The target is the bacterial crossover junction endodeoxyribonuclease RuvC: MIILGIDPGLERIGYGVIRREGSKLTPIAYGLIQTPRISVPDRVRLIHEQVLEIIDLHHPDSIATERLLFTVNKTTAMDVAKALGVILLASSLRGLPWAEYSPPEVKQSVVGNGNADKKQVQFMVQRILGLEKPPKPDDVADALAIAITHAFRSRIVIPA

The starting design is a 64-residue minibinder: MLELLLKRSWGQYEYRVYRTKIGDRIISIRLLYDKKKNSVWVLISEFTENGEQLGDAFKAEIKL

Computed backbone of the complex, before any changes:
């Protein structure tokens, strides 16, 4: 099972692709989608093109994203929602099931503490995936953490 | 060899993605040409053969 995790944004979008084989999680690919400071319609088009490229290259079985929490900064949340819209469109165009997880859910799944800091998350992502160094930048680490969360939560199957 | 993977055009923009392999590394070059400004936004990324991005991408804007 191959999972694509995405940490959404307009300028910088982290992505992480992992393989789940039984209890083993291995990295396939990870990096950043980046866009220039141009109009939002053109930025989201570039995001969409790059998400389709990632899907078509790695053939994930599912997509997982961070769930938006509309708490304080409505302008920032609305910009991120525009990026999520084109990411969801890419998922639909390729027939991929989609899930979303809140930041506390991700932290709880990866570290065992819903209030974990970024350094703790990065360290646990490194250990879980067997990376030589903690993944950087933070956006990439967060995207991998989302993918790991989905891998852990989607493994709940009634054993034979 | 430098391989053109993708070309898209819309409005004032032309977007191209190139890839080349140097040893065990894959170099991705993304260009967004702005016909109105006559400038190119450049993003150069390095990956392992497995598609893991190595380090930060190089970014530049070049006026033609």
């Amino acid at each position: 099972m191959i999972i694509l995790g995405i940490d959404p944004g307009l300028e910088r979008i982290g992505y992480g692709v992992i393989r789940r084989e039984g209890s083993k999680l291995t990295p396939i690919a990870y990096g950043l989608i980046q866009t220039p400071r141009i109009s939002v319609p053109d930025r989201v088009r570039l995001i969409h093109e790059q998400v389709l490229e990632i899907i078509d290259l790695h053939h994930p079985d599912s997509i997982a994203t961070e769930r938006l929490l509309f708490t304080v900064n409505k302008t920032t949340a609305m910009d991120v929602a525009k990026a999520l819209g084109v990411i969801l469109l890419a998922s639909s165009l390729r027939g991929l099931p989609w899930a979303e997880y809140s930041p506390p859910e991700v932290k709880q799944s990866v570290v065992g503490n819903g209030n974990a800091d970024k350094k703790q998350v990065q360290f646990m992502v490194q250990r879980i995936l067997g990376l030589e160094k903690p993944p950087k930048p933070d956006d990439v680490a967060d995207a991998l953490a989302i993918a790991i969360t989905h891998a852990f939560r989607s493994r709940i199957v009634i054993p034979a | 060899m430098l391989e053109l993977l993708l070309k898209r055009s819309w409005g004032q923009y032309e977007y191209r993605v190139y890839r080349t392999k140097i040893g065990d590394r894959i170099i991705s070059i993304r260009l967004l040409y702005d016909k109105k400004k006559n400038s190119v936004w450049v993003l150069i990324s390095e990956f392992t053969e497995n598609g893991e991005q190595l380090g930060d991408a190089f970014k530049a804007e070049i006026k033609l």

The site on RuvC has two adjoining parts. One is a helical face where Asp42, Arg45, Glu49, Gln50 and Glu53 surround the hydrophobic Leu46. The other is a strand and the loop after it, running from Tyr30 to Ile38. The binder lays the side chains of its own strands across this surface, while one of its loops hydrogen-bonds to the backbone of the target strand. All structures and binding effects here are computed; none of these binders has been made or tested.

Each candidate is built on the current lead and compared with it, beginning with the starting design.

## Candidate 1: Tyr13→Gln/Arg30→Lys

The binder's Tyr13, on strand 2, rests against target Ile38 and Asp42. Its Arg30, on strand 3, lies against target Gln50 and forms a salt bridge with Glu53.

Replacing both leaves predicted affinity about the same. Gln13 hydrogen-bonds to Asp42 but loses Ile38, and Lys30 hydrogen-bonds to Gln50 without the salt bridge. Elsewhere, binder Lys59 gains a hydrogen bond to target Gln34, while binder Trp10 loses its bond to Asp42 and binder Leu32 leaves target Leu46. Gains and losses may roughly cancel.

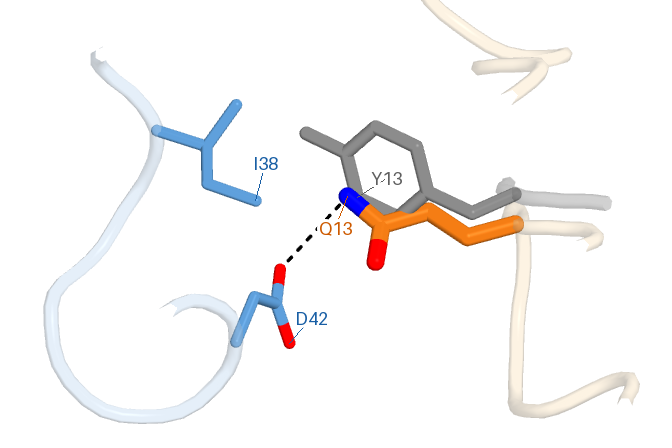
Tyr13→Gln beside target Ile38 and Asp42, with the old side chain in gray, the new one in orange and target residues in blue. The close-ups each come from a single predicted structure, whose polar contacts are dashed; only those that persist from model to model count as bonds in the text.

## Candidate 2: Tyr13→Phe

This replacement removes only the hydroxyl from the binder ring that touches target Ile38 and Asp42. Computed binding holds steady. Phenylalanine keeps both contacts, which suggests that the hydroxyl adds little.

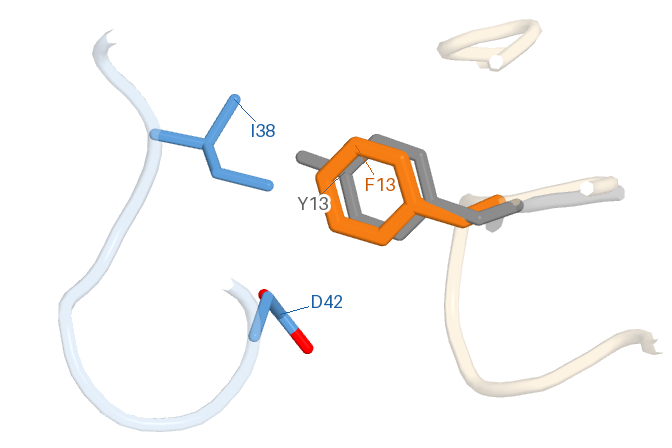
Tyr13→Phe with target Ile38 and Asp42.

## Candidate 3: Trp41→Phe

On binder strand 4, Trp41 spans target Gln34, Thr35 and Pro36. With the smaller ring, the candidate ranks level with the current lead. Phe41 reaches only Pro36, so contact with the proline, a common partner for aromatic rings, may be the useful part.

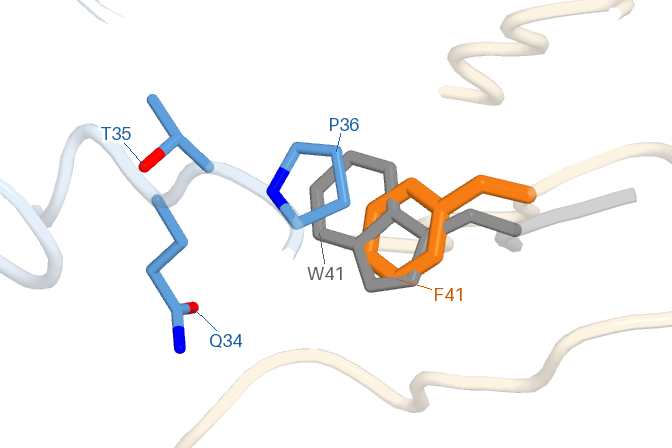
Trp41→Phe against target Gln34, Thr35 and Pro36.

## Candidate 4: Trp10→Glu

Trp10, on binder strand 1, hydrogen-bonds to target Asp42 and lies across Arg45 and Leu46. With glutamate there, predicted affinity falls. The binder cannot be placed reliably, so its new contacts are unknown. The likely costs are the loss of a broad nonpolar surface and a hydrogen-bond donor, along with a new negative charge near target Asp42 and Glu49.

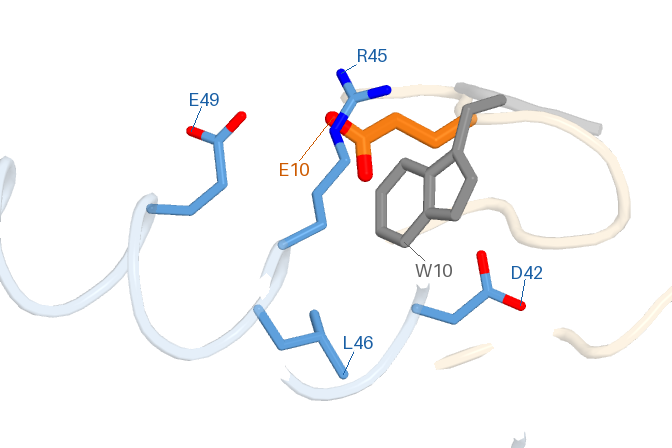
Trp10→Glu laid onto the earlier design's pose, with target Asp42, Arg45, Leu46 and Glu49.

## Candidate 5: Arg30→Ile

A branched hydrophobic residue replaces the binder arginine that touches target Gln50 and pairs with Glu53. The prediction shows no clear change. Ile30 keeps the Gln50 contact, binder Tyr15 now reaches target Glu49 and Glu53, and binder Lys59 hydrogen-bonds to target Gln34. The salt bridge appears dispensable when other contacts make up for it.

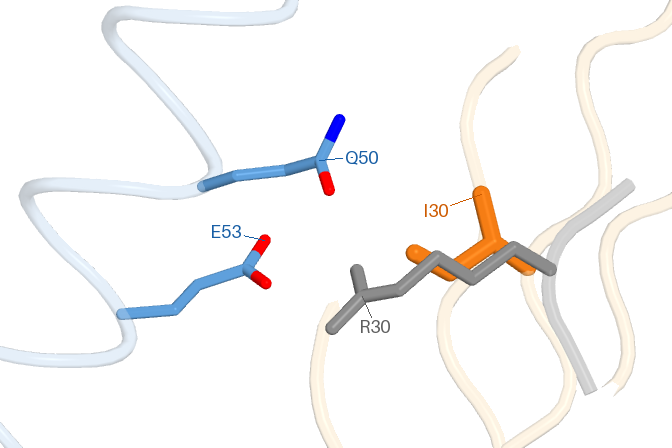
Arg30→Ile next to target Gln50 and Glu53.

## Candidate 6: Trp10→Asp

Here a short acid takes the place of the binder indole that meets target Asp42, Arg45 and Leu46. The candidate ranks lower, and its binding pose is uncertain. Like glutamate, aspartate cannot donate the hydrogen bond, and it probably leaves Leu46 poorly covered.

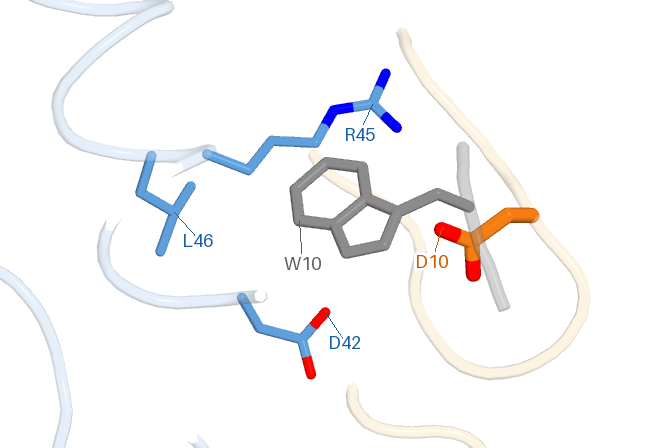
Trp10→Asp overlaid on the earlier design's pose, with target Asp42, Arg45 and Leu46.

## Candidate 7: Tyr13→His/Arg30→Gln

Both binder positions receive smaller polar residues: Tyr13, which contacts target Ile38 and Asp42, and Arg30, which contacts Gln50 and Glu53. Together the replacements are expected to hurt. No dependable pose emerges. Weakening two contact points at once could be the cause, but neither replacement can be blamed individually.

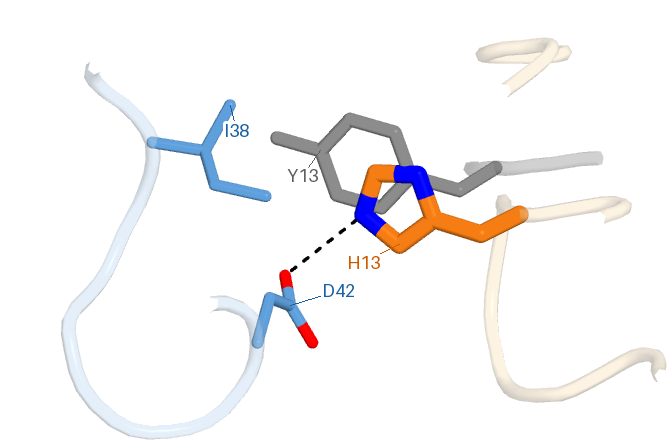
Tyr13→His near target Ile38 and Asp42.

## Candidate 8: Glu52→Asp

Glu52 sits in a binder loop against target Tyr30, and aspartate shortens it by one carbon while keeping the charge. Predicted affinity is essentially unchanged. Asp52 still touches Tyr30, although binder Leu6 loses contact with target Glu53. The two acids seem to offer this spot much the same thing.

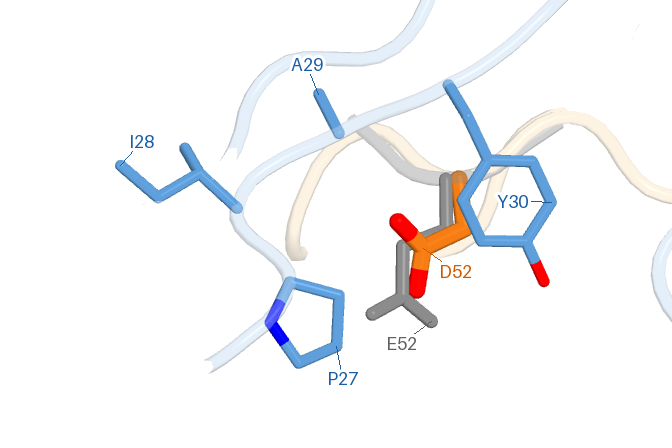
Glu52→Asp alongside target Pro27, Ile28, Ala29 and Tyr30.

## Candidate 9: Trp10→Tyr

Tyrosine offers a different aromatic ring and hydrogen-bond donor where binder Trp10 engages target Asp42, Arg45 and Leu46. It comes out behind in the prediction, with no trustworthy placement on the target. Since a neutral aromatic also falls short, charge alone is unlikely to explain the results at this position. The indole's size and donor geometry probably matter.

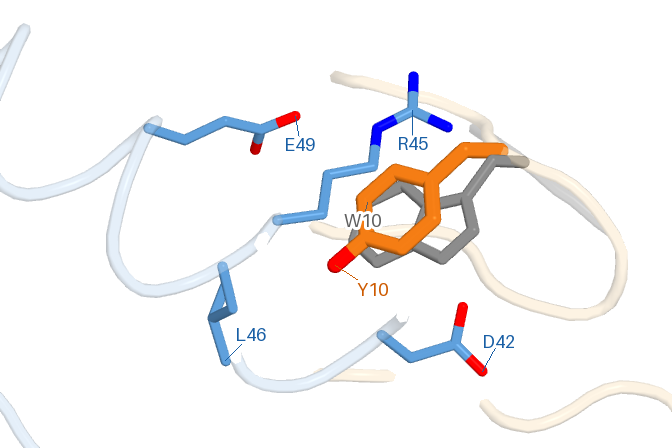
Trp10→Tyr among target Asp42, Arg45, Leu46 and Glu49.

## Candidate 10: Leu32→Tyr

The binder's Leu32, on strand 3, touches target Leu46. Enlarging it to tyrosine makes little difference to computed binding. The ring keeps Leu46 and adds target Pro36 and Ile38, but binder Arg8 loses both its packing and its salt bridge with target Glu49. The extra coverage may simply be offset by that loss.

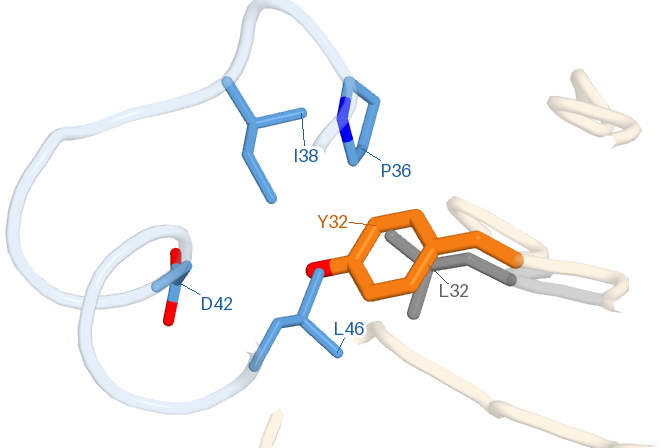
Leu32→Tyr with target Pro36, Ile38, Asp42 and Leu46.

## Candidate 11: Ala57→Gly

Ala57, in a binder loop, only grazes target Gln34. Without its methyl group the candidate ranks about the same, so the starting design remains the current lead.

Gly57 is just as marginal a contact, but its neighbors rearrange, perhaps because the backbone is freer. Binder Asp56 gains a salt bridge with target Arg12 and a backbone hydrogen bond to Gln34, and binder Lys59 bonds to the backbone of target Thr35. Meanwhile, binder Trp41 loses Gln34 and Thr35.

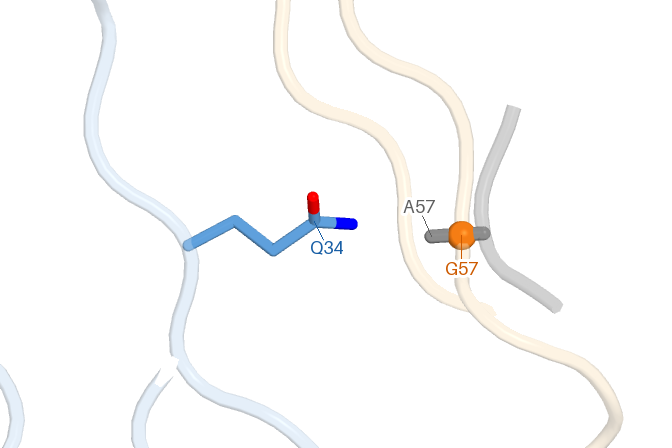
Ala57→Gly beside target Gln34.

## Candidate 12: Asp56→Glu/Lys59→Glu

The binder's loop residue Asp56 has no consistent target contact, and Lys59, on strand 5, only brushes target Glu11 and Gln34. With glutamate at both positions, computed binding goes up sharply. This candidate becomes the current lead, and both replacements carry forward.

The contacts do not explain the gain. Glu56 still has no steady partner, Glu59 only skims target Gln34 and Thr35, and binder Leu6 and Leu32 lose their contacts with target Glu53 and Leu46, respectively. An effect on the binder's own fold or charge distribution is possible, and neither replacement can take the credit alone.

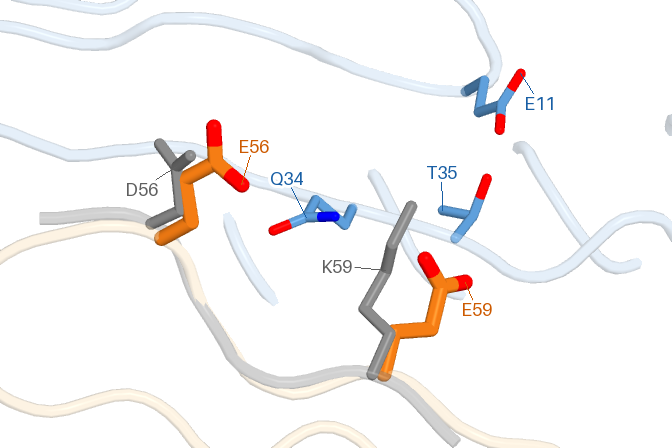
Asp56→Glu/Lys59→Glu with target Glu11, Gln34 and Thr35.

## Candidate 13: Arg30→Ser

Serine replaces the long binder side chain that lies along target Gln50 and pairs with Glu53. Predicted affinity falls steeply, and the pose is unresolved. Lysine, as part of a pair, and isoleucine are tolerated in the starting design, and both still reach Gln50. Serine may be too small to do so, although it is also tested in a different background.

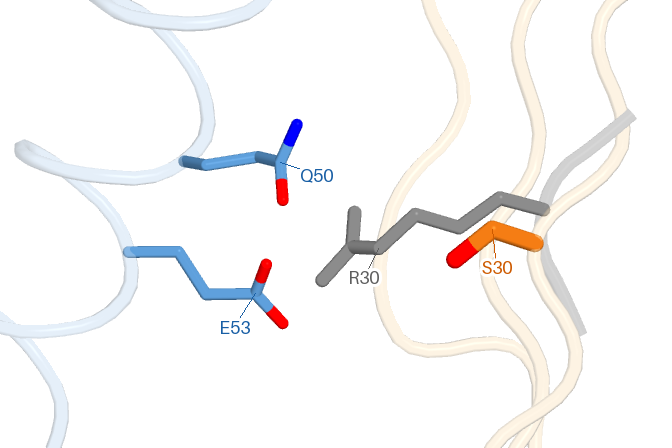
Arg30→Ser facing target Gln50 and Glu53.

## Candidate 14: Trp10→Gly

Glycine removes the whole side chain through which binder position 10 contacts target Asp42, Arg45 and Leu46. This candidate ranks far lower than the current lead and cannot be positioned with confidence. Losing both the packing and the hydrogen bond is the likely reason, and glycine may also loosen strand 1.

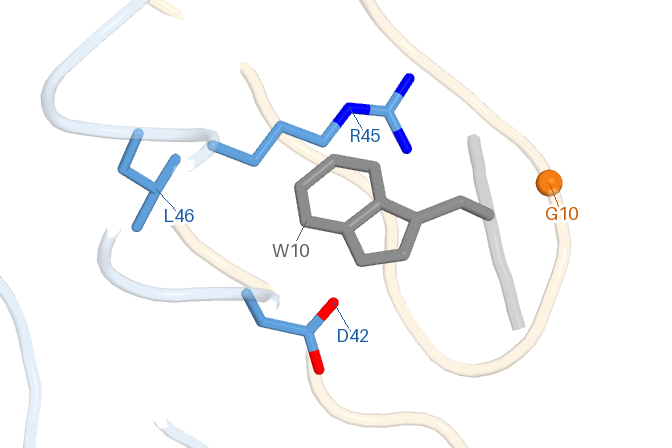
Trp10→Gly opposite target Asp42, Arg45 and Leu46.

## Candidate 15: Glu52→Met

The binder's Glu52, whose only target partner is Tyr30, gives way to a flexible nonpolar side chain. The candidate comes out ahead in the prediction and becomes the current lead, adding Met52 to Glu56 and Glu59.

Methionine extends along target Pro27, Ile28, Ala29 and Tyr30. This largely hydrophobic stretch plausibly suits it better than either acid. Elsewhere, binder Glu56 forms a salt bridge with target Arg12, which may contribute, while binder Glu59 comes close to the like-charged target Glu11.

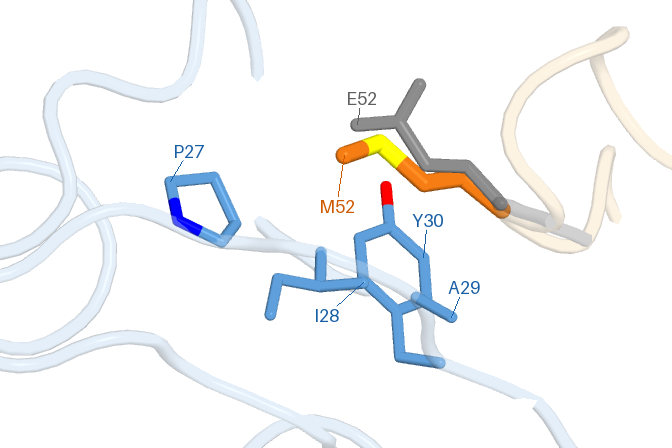
Glu52→Met along target Pro27, Ile28, Ala29 and Tyr30.

## Candidate 16: Phe47→Thr

Phe47, on binder strand 4, makes only glancing contact with target Tyr15 and Tyr30. Computed binding goes down with threonine, so phenylalanine stays. Thr47 has no steady target contact, while binder Arg8 gains packing against target Glu49 and binder Glu59 moves away from target Glu11. Those last two changes look favorable, which suggests that the ring matters more than its light contacts imply, perhaps by supporting the nearby binder loop.

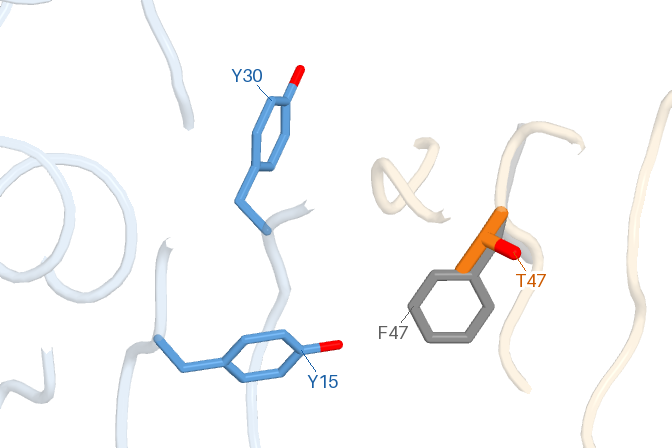
Phe47→Thr near target Tyr15 and Tyr30.

## Candidate 17: Gln53→Glu

The binder's loop residue Gln53 makes a backbone-to-backbone hydrogen bond with target Tyr30, rests on Gly31 and hydrogen-bonds to the backbone of target Leu32. Turning its amide into an acid is expected to hurt, and the replacement is not kept.

The new glutamate retains all of these contacts in the model, so they do not account for the drop. Farther away, binder Glu56 loses its salt bridge with target Arg12, and binder Glu59 no longer sits close to target Glu11. The lost bridge, or the cost of shielding a charge from water against the target backbone, may be responsible.

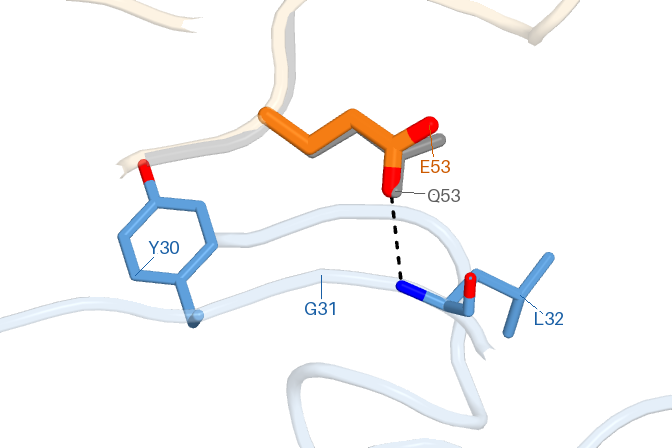
Gln53→Glu against target Tyr30, Gly31 and Leu32.

## The final design

The best design overall is candidate 15, carrying Glu52→Met/Asp56→Glu/Lys59→Glu. It ranks far higher than the starting design in predicted binding, and its interface is modelled with confidence.

Its sequence is: MLELLLKRSWGQYEYRVYRTKIGDRIISIRLLYDKKKNSVWVLISEFTENGMQLGEAFEAEIKL

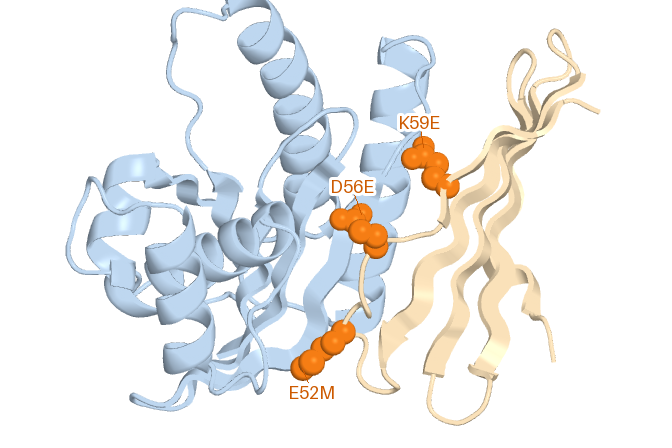
The whole final complex, with RuvC in pale blue, the binder in pale orange and the side chains that differ from the start as orange spheres.

## What RuvC wants from a binder

On the target helix, the predictions favor tryptophan at binder position 10, covering Arg45 and Leu46 and donating a hydrogen bond to Asp42. Every alternative tried there ranks lower, even tyrosine. Binder position 30 appears to need enough side chain to reach target Gln50. Arginine does this and pairs with target Glu53, though isoleucine's result suggests that the charge is optional.

Along the target strand, the predictions favor a binder loop that pairs with the backbone of target Tyr30, with nonpolar methionine at position 52 covering target Pro27 to Tyr30 and neutral glutamine at 53. They also prefer phenylalanine to threonine at binder position 47. Glutamates at binder positions 56 and 59 bring the largest predicted gain and are best kept as a pair, since their separate roles are unknown.

Binder positions 13, 32 and 41 are more forgiving in the starting design, accepting phenylalanine, tyrosine and phenylalanine, respectively, with no predicted benefit. The predictions argue against shrinking or acidifying binder position 10, cutting 30 down to serine, combining histidine at 13 with glutamine at 30, and placing a negative charge at 53.